# Editing an antibody Fv against a phage protein

The target is a phage protein from Bacillaceae, possibly a single domain of it.

Target sequence: MRVLVPKKVAEALDYHKEICKGMSPDTIDMILMSIPFSTVHGHALVLKQFAKQKPTLYLQAIANDYEPIVDIEEEVEQMLTDWLNKKYVDDEKTDVKNFARVVTNHIKQKL

Starting Fv, numbered sequentially along each chain: VH: QVQLQQSGPELVKPGASVKISCKASGYTFTDYTISWVKQRPGEGPEWIGRIATEEDDTSSTGKFKDKATLTADKSSNTAYIHLSSLTSEDSAVYFCARDYDYGYLDYWGQGTTLTVSS VL: DIQMTQSPASLSASVGEAVTITCRLSENTLPFVAWYQQKQGKSPQLLVYRVSHLGEGVPSRFSGSGSGTQFSLKINSLQPEDFGTYYCQHYNFGPLTFGGGTKLEIK

Structure prediction before any mutation:
């Protein structure tokens, strides 16, 4: 059963699994369980803060597979930002229609 | 470029206290911990402790628990070590270092020489 | 606590030679080992982290290896600037532990 966690938490968990690649699953679990009781920074601090706020969900994410919570609004915001910063289009009306199609398809793929 | 600039050398009498500073630049100060390391002449490094600058959380060995107090000032990007009740055993070079990932020290300050002499 | 036994304590070698410094952990634990070089009167500098990863700007003649309880730093084709003292370090979010050091001198 996959556990839904914030995107930054999923990234921090992914980072630690990559750092610990080659270790046994039990060793990786012990490392991750030690983080909330440690003086840490960066990705480990993200995990510590998450464990402080939602300790049961953190334990479930360690014990099970996890997935990031998809933030569709944030993804569309980034797509719009990229579209506004692009260099040029010859036909603005066509470009707006193409952008609307890209965003609509992106949302459909995520649902 | 990452830099850790420490305060200058200190000459103090037994029983006094001293505060050594470590000013960080070239990176986001609150994203990393700062470790402090003691090195006596002719000896290897000895880890004192670390401070997580975002939360002001600290940890240290039991040997240094009552000797060293670690603090940080986010507004000036500066970490501090306060050493109290000084004896000649505290004469050493003290380094600050940026503590990365699980605890390797990727950038070091230049060191601060502390001499405790009667 | 993890104890680290570093050997040899001192080493003499000629420019162009290869040298190997070893570090033994008191128990099989996390493979988080770093190596540092310290010139006399200077701060230590990171050479290797996570057993085998070179620090930024470290020449490729340095390499780290090891597993279990035994870890090594190798210097291929020793250069004049490689003199100094070398330290291994074990780390794991908790206390940092350093080896006793290896003084490398030119023959």

All structures and binding outcomes here are computed predictions, not assay measurements.

## Trial 1

Think of VH D57N/Y102S with VL F32L as a large predicted downgrade from the starting design, our first reference. There, VH Asp57 in CDR-H2 hydrogen-bonds to target Thr39 and forms a salt bridge with target Lys48. VH Tyr102 in CDR-H3 lies against target His16, Ile19, Cys20 and Ile31, and VL Phe32 in CDR-L1 against target Met23. The variant cannot be placed reliably, perhaps because it sheds a charge and both aromatic rings at once.

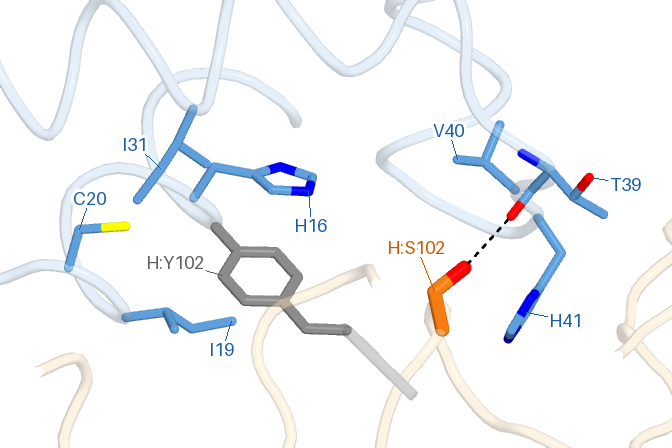
VH Y102S near target His16, Ile19, Cys20 and Ile31, with the old side chain gray, the new one orange and the target blue. Only one of the repeated predictions is pictured each time, with dashes for its possible hydrogen bonds; the text follows the consensus of the predictions, so the two can differ.

## Trial 2

The predicted effect of VH S59N/Y102F with VL P31A on binding is strongly negative. In the reference, VH Ser59 hydrogen-bonds to target Thr39 and VL Pro31 rests on target Met23. No dependable pose emerges, even though VH Phe102 keeps an aromatic ring. The missing tyrosine hydroxyl could matter, but so could either accompanying edit.

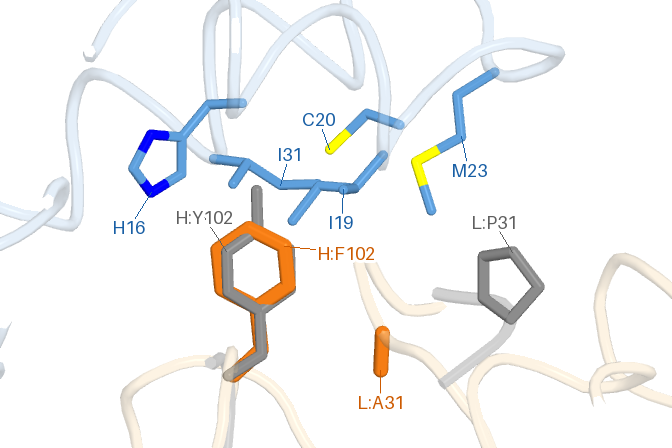
VH Y102F and VL P31A near target His16, Ile19, Cys20, Met23 and Ile31.

## Trial 3

For VH Y32T/S59T/Y100T with VL R50V, we'd expect weaker binding than the reference's. VH Tyr32 normally leans on target His41, which VH Tyr100 only grazes, while VL Arg50 in CDR-L2 lies against target Ile19. The new pose is uncertain. Short, branched replacements may lack the reach for these contacts, and VH Thr59 may disturb the bond to target Thr39.

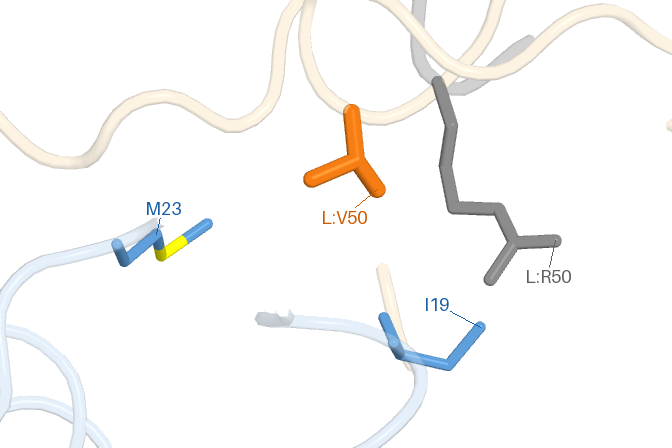
VL R50V near target Ile19 and Met23.

## Trial 4

Mutate to VL L30F/R50M, and predicted binding is diminished. VL Leu30 had fitted against target Ile31, and VL Arg50 against target Ile19. Both replacements are hydrophobic, yet the variant has no reliable placement, suggesting that this nonpolar surface also demands a particular shape.

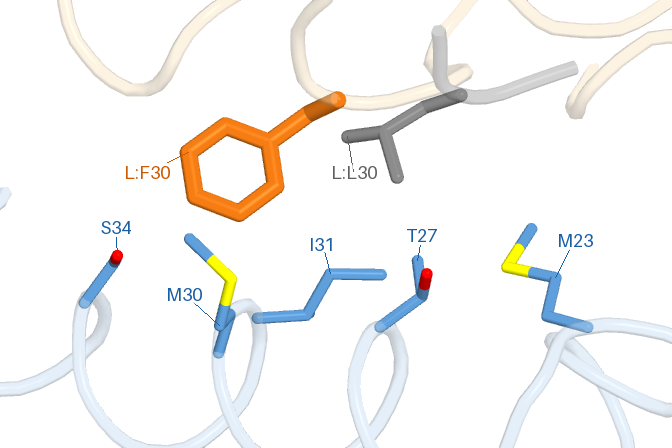
VL L30F near target Met23, Thr27, Met30, Ile31 and Ser34.

## Trial 5

Think of VH T33Q/T58Y/S59T as a major downgrade to predicted binding. VH Thr33 in CDR-H1 nestles against target Val40 and His41, hydrogen-bonding to the histidine through both backbone and side chain. VH Thr58 and Ser59 sit by target Thr39. All the replacements are larger and may crowd this target loop, though the pose is too uncertain to tell.

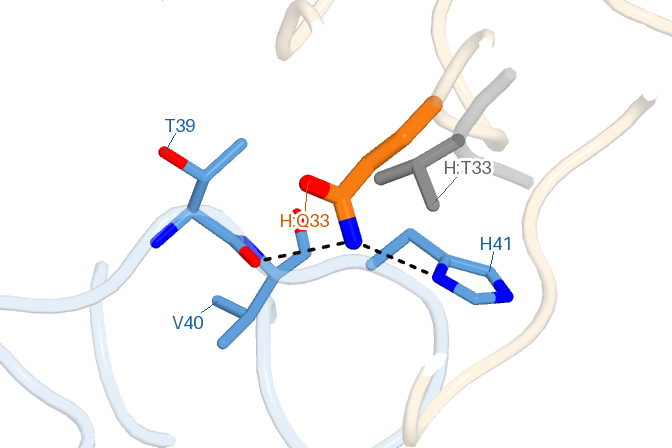
VH T33Q beside target Thr39, Val40 and His41.

## Trial 6

The computed effect of VH E55I/Y100K with VL T29G/L96S on binding is positive, making this the new reference. VH Glu55 lay against target Leu45, whereas the isoleucine only brushes Leu45 and Gln49. VH Lys100 grazes target His41 as the tyrosine did, and neither VL position makes steady contact before or after. Isoleucine is a reasonable neighbor for leucine, but these contacts don't explain the gain.

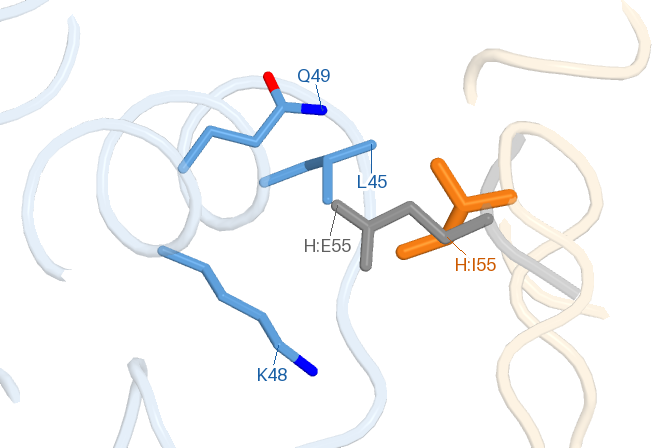
VH E55I near target Leu45, Lys48 and Gln49.

## Trial 7

For VH D99E/Y104A with VL P95V, we'd expect much stronger binding than the reference's, so these edits are kept too. VH residue 99 skims target His41 in either form, and the other positions have no steady target contact.

The changes appear elsewhere. VL Phe93 in CDR-L3 trades target Ile35 for Met30, and VH Asp57 settles against target Thr39, while VH Thr33 loses its packing on target Thr39 and Val40. The edits may reseat the CDR3 loops, but none can be credited individually.

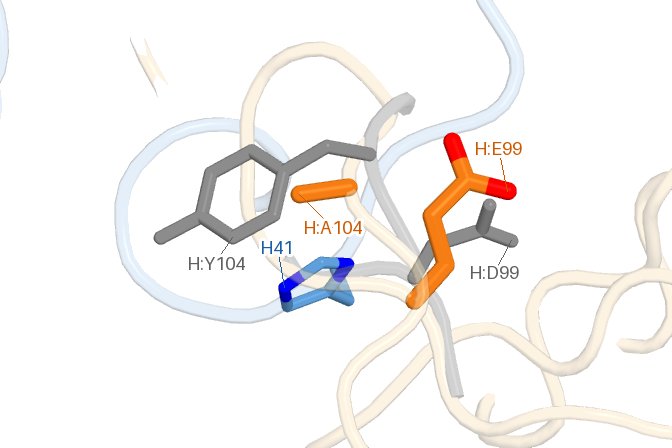
VH D99E and Y104A with target His41.

## Trial 8

Mutate to VH T53P/D56G, and predicted binding is enhanced, giving us a new reference. Neither CDR-H2 position holds a contact with the target, before or after. However, VH Tyr32 now packs against target His41, and VH Thr33 recovers target Thr39 and Val40. Proline restricts the backbone and glycine permits tight turns, so together they may shape CDR-H2 in a way that helps neighboring CDR-H1 settle.

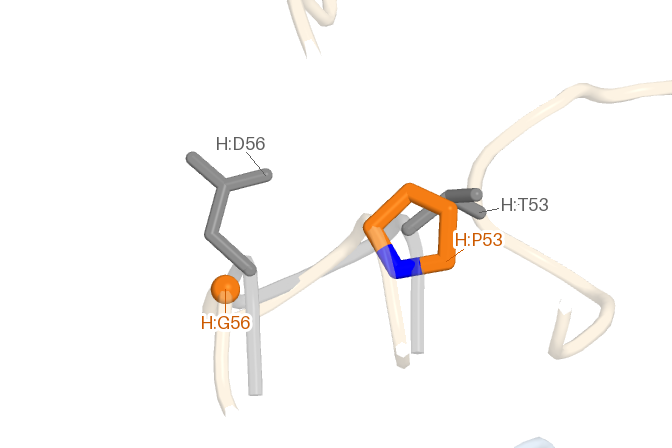
VH T53P and D56G, with no target residue close enough to draw.

## Trial 9

Think of VH I55E with VL L30G/S96L as a steep downgrade to modelled binding. VH Glu55 keeps contact with target Leu45 and adds a salt bridge to Lys48, while VL residue 96 stays out of steady contact. VL Gly30 gives up the leucine's hold on target Ile31 and merely grazes Met23.

VH Tyr102 also loses target Ile31, and CDR-H1 loosens on target Thr39 and His41, although VH Glu99 gains a backbone hydrogen bond to His41. The new polar bonds apparently cannot make up for the lost packing.

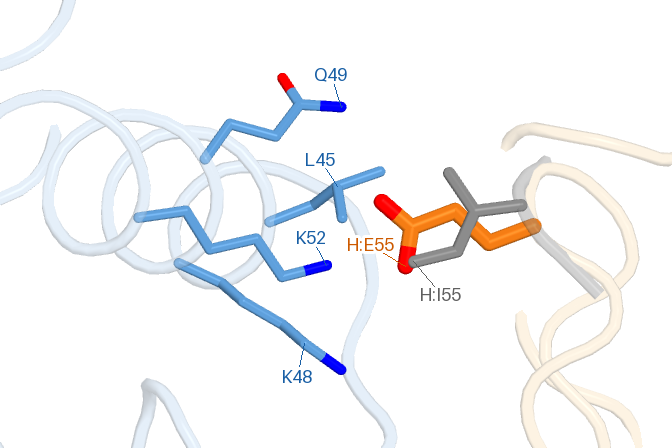
VH I55E near target Leu45, Lys48, Gln49 and Lys52.

## Trial 10

The effect of VH Y102N with VL P31I on predicted binding is negative. VH Tyr102 had hydrogen-bonded to target His16 and covered Ile19 and Ile31. The asparagine instead contacts target Val40 and His41, hydrogen-bonding to the latter. VL Ile31 keeps only a light touch on target Met23, and VL Leu30 and Phe32 both slip off target Ile31 as the light-chain contacts rearrange. Small polar groups seem a poor substitute for a ring across these helices.

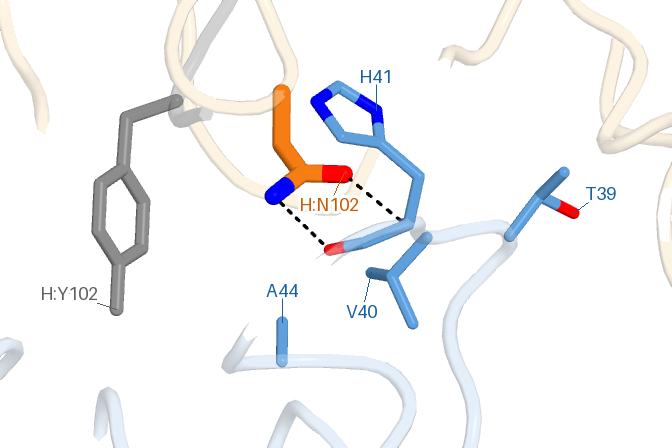
VH Y102N near target Thr39, Val40, His41 and Ala44, with the old binder laid onto the new pose.

## Trial 11

For VH D101S with VL F32Y/R50I, we'd expect far weaker binding than the reference's. VH Asp101 had hydrogen-bonded to target Tyr15, VL Phe32 spanned target Ile19, Met23 and Ile31, and VL Arg50 also met Ile19. The variant's position is unresolved. Serine may be too short to reach the target tyrosine, and the hydroxyl on VL Tyr32 may suit its nonpolar surroundings poorly.

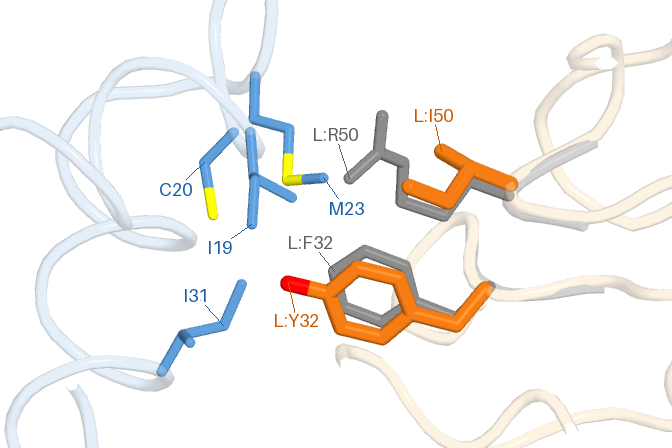
VL F32Y and R50I near target Ile19, Cys20, Met23 and Ile31, with the variant laid onto the reference pose.

## Trial 12

Mutate to VH D31L/T33H/R50L with VL F32M, and predicted binding is sharply diminished. The Fv adopts a different pose. VH His33 abandons the threonine's bonds to target His41 for Ser38, Thr39 and Lys48. VH Leu50 loses the arginine's contact with target Thr39, VH residue 31 remains marginal, and VL Met32 retains only target Ile31. As with glutamine earlier, a larger VH residue 33 may not fit the original site.

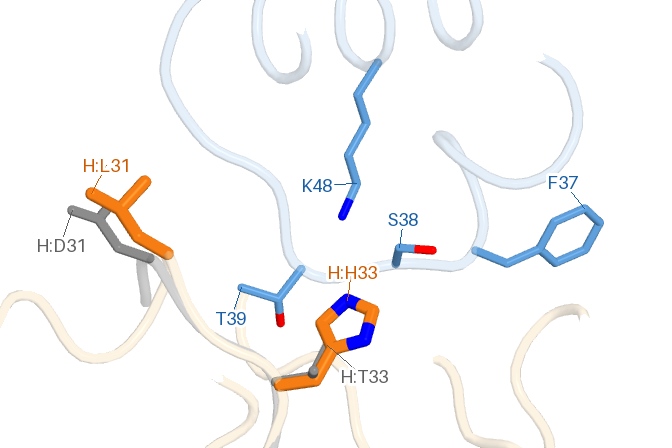
VH T33H and D31L near target Phe37, Ser38, Thr39 and Lys48, with the old binder laid onto the new pose.

## Trial 13

Think of VH A52T/D57R with VL P31L/F93L as a severe predicted downgrade. In the reference, VH Ala52 skims target Thr39 and Val40, VL Pro31 meets target Met23, and VL Phe93 covers target Met30, Ile31 and Ser34. No trustworthy pose results. Plausible costs include losing that ring and putting a positive charge where VH Asp57 paired with target Lys48.

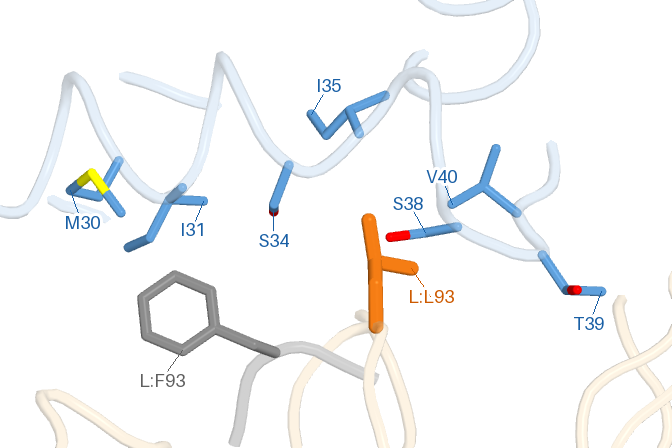
VL F93L near target Met30, Ile31, Ser34 and Ile35, with the variant laid onto the reference pose.

## Trial 14

The modelled effect of VH D31P/I55P/D57Y with VL L30Y on binding is strongly negative. VH Asp31 had only brushed target His41 and Gly42, but the other residues engaged the target: VH Ile55 at Leu45, VH Asp57 at Thr39 and Lys48, and VL Leu30 at Ile31. With no reliable pose, we can only suspect the lost acid, the bulky tyrosines or backbone strain from the prolines.

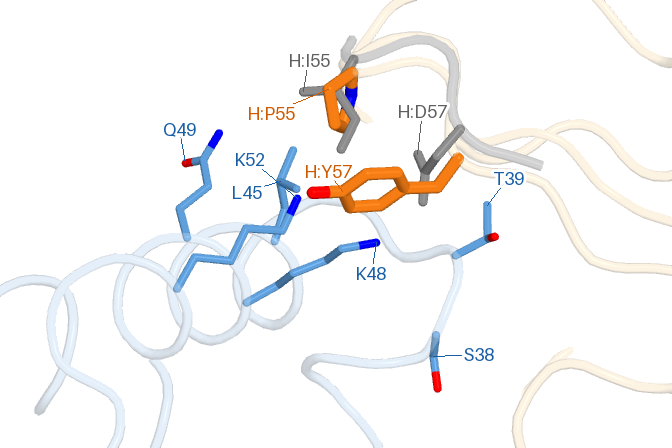
VH D57Y and I55P near target Thr39, Leu45, Lys48 and Gln49, with the variant laid onto the reference pose.

## Trial 15

For VH T33S with VL P31N/S96L, we'd expect binding on par with the reference's, and the reference stays. VH Ser33 preserves the hydrogen bonds to target His41 but loses the packing on Thr39 and Val40. VL Asn31 only grazes target Met23, and VL residue 96 again makes no steady contact.

VH Tyr32 lets go of target His41, perhaps offset by VH Glu99 bonding to it and VH Asp101 packing against target Tyr15. A small hydroxyl side chain seems sufficient at VH 33, and VL Pro31 appears replaceable in this combination.

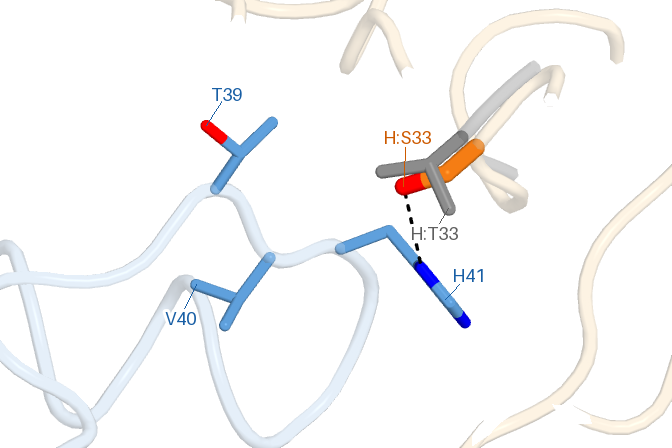
VH T33S beside target Thr39, Val40 and His41.

## What the target wants

The best design comes from trial 8 and carries VH T53P/E55I/D56G/D99E/Y100K/Y104A with VL T29G/P95V/L96S. Its interface is confidently modelled, and it is predicted to bind far better than the start.

Final Fv: VH: QVQLQQSGPELVKPGASVKISCKASGYTFTDYTISWVKQRPGEGPEWIGRIAPEIGDTSSTGKFKDKATLTADKSSNTAYIHLSSLTSEDSAVYFCAREKDYGALDYWGQGTTLTVSS VL: DIQMTQSPASLSASVGEAVTITCRLSENGLPFVAWYQQKQGKSPQLLVYRVSHLGEGVPSRFSGSGSGTQFSLKINSLQPEDFGTYYCQHYNFGVSTFGGGTKLEIK

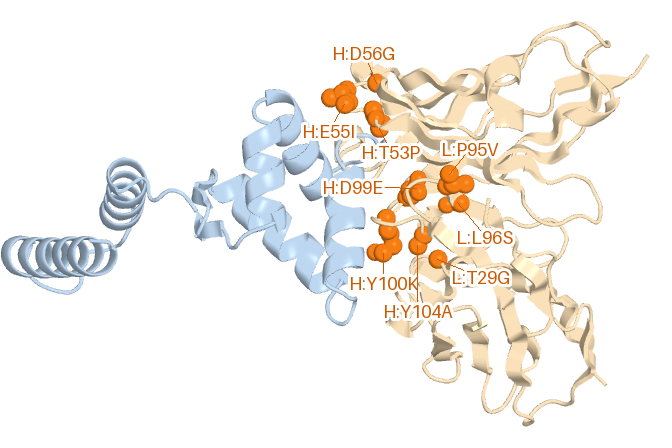
The final complex, with the target pale blue, the binder pale orange and side chains that differ from the start as orange spheres.

Across the helical surface of target Ile19, Met23, Met30 and Ile31, the predictions favor well-fitted aromatic and aliphatic packing from VH Tyr102 and VL Leu30, Phe32, Arg50 and Phe93. At its polar edge, VH Asp101 and Tyr102 hydrogen-bond to target Tyr15 and His16.

At the target loop from Thr39 to His41, they favor threonine or serine at VH 33, supported by VH Tyr32, Arg50, Thr58 and Ser59. Nearby, they favor an acid at VH 57 for target Lys48, with VH Glu54 and Ile55 against target Leu45.

Because edits came in groups, these preferences are inferences. The predictions argue against enlarging VH 33, removing the charge at VH 57, or trading hydrophobic packing for extra polar bonds. They favor keeping the main contacts and tuning the loop positions around them, since the gains came mostly from edits that touch the target lightly or not at all.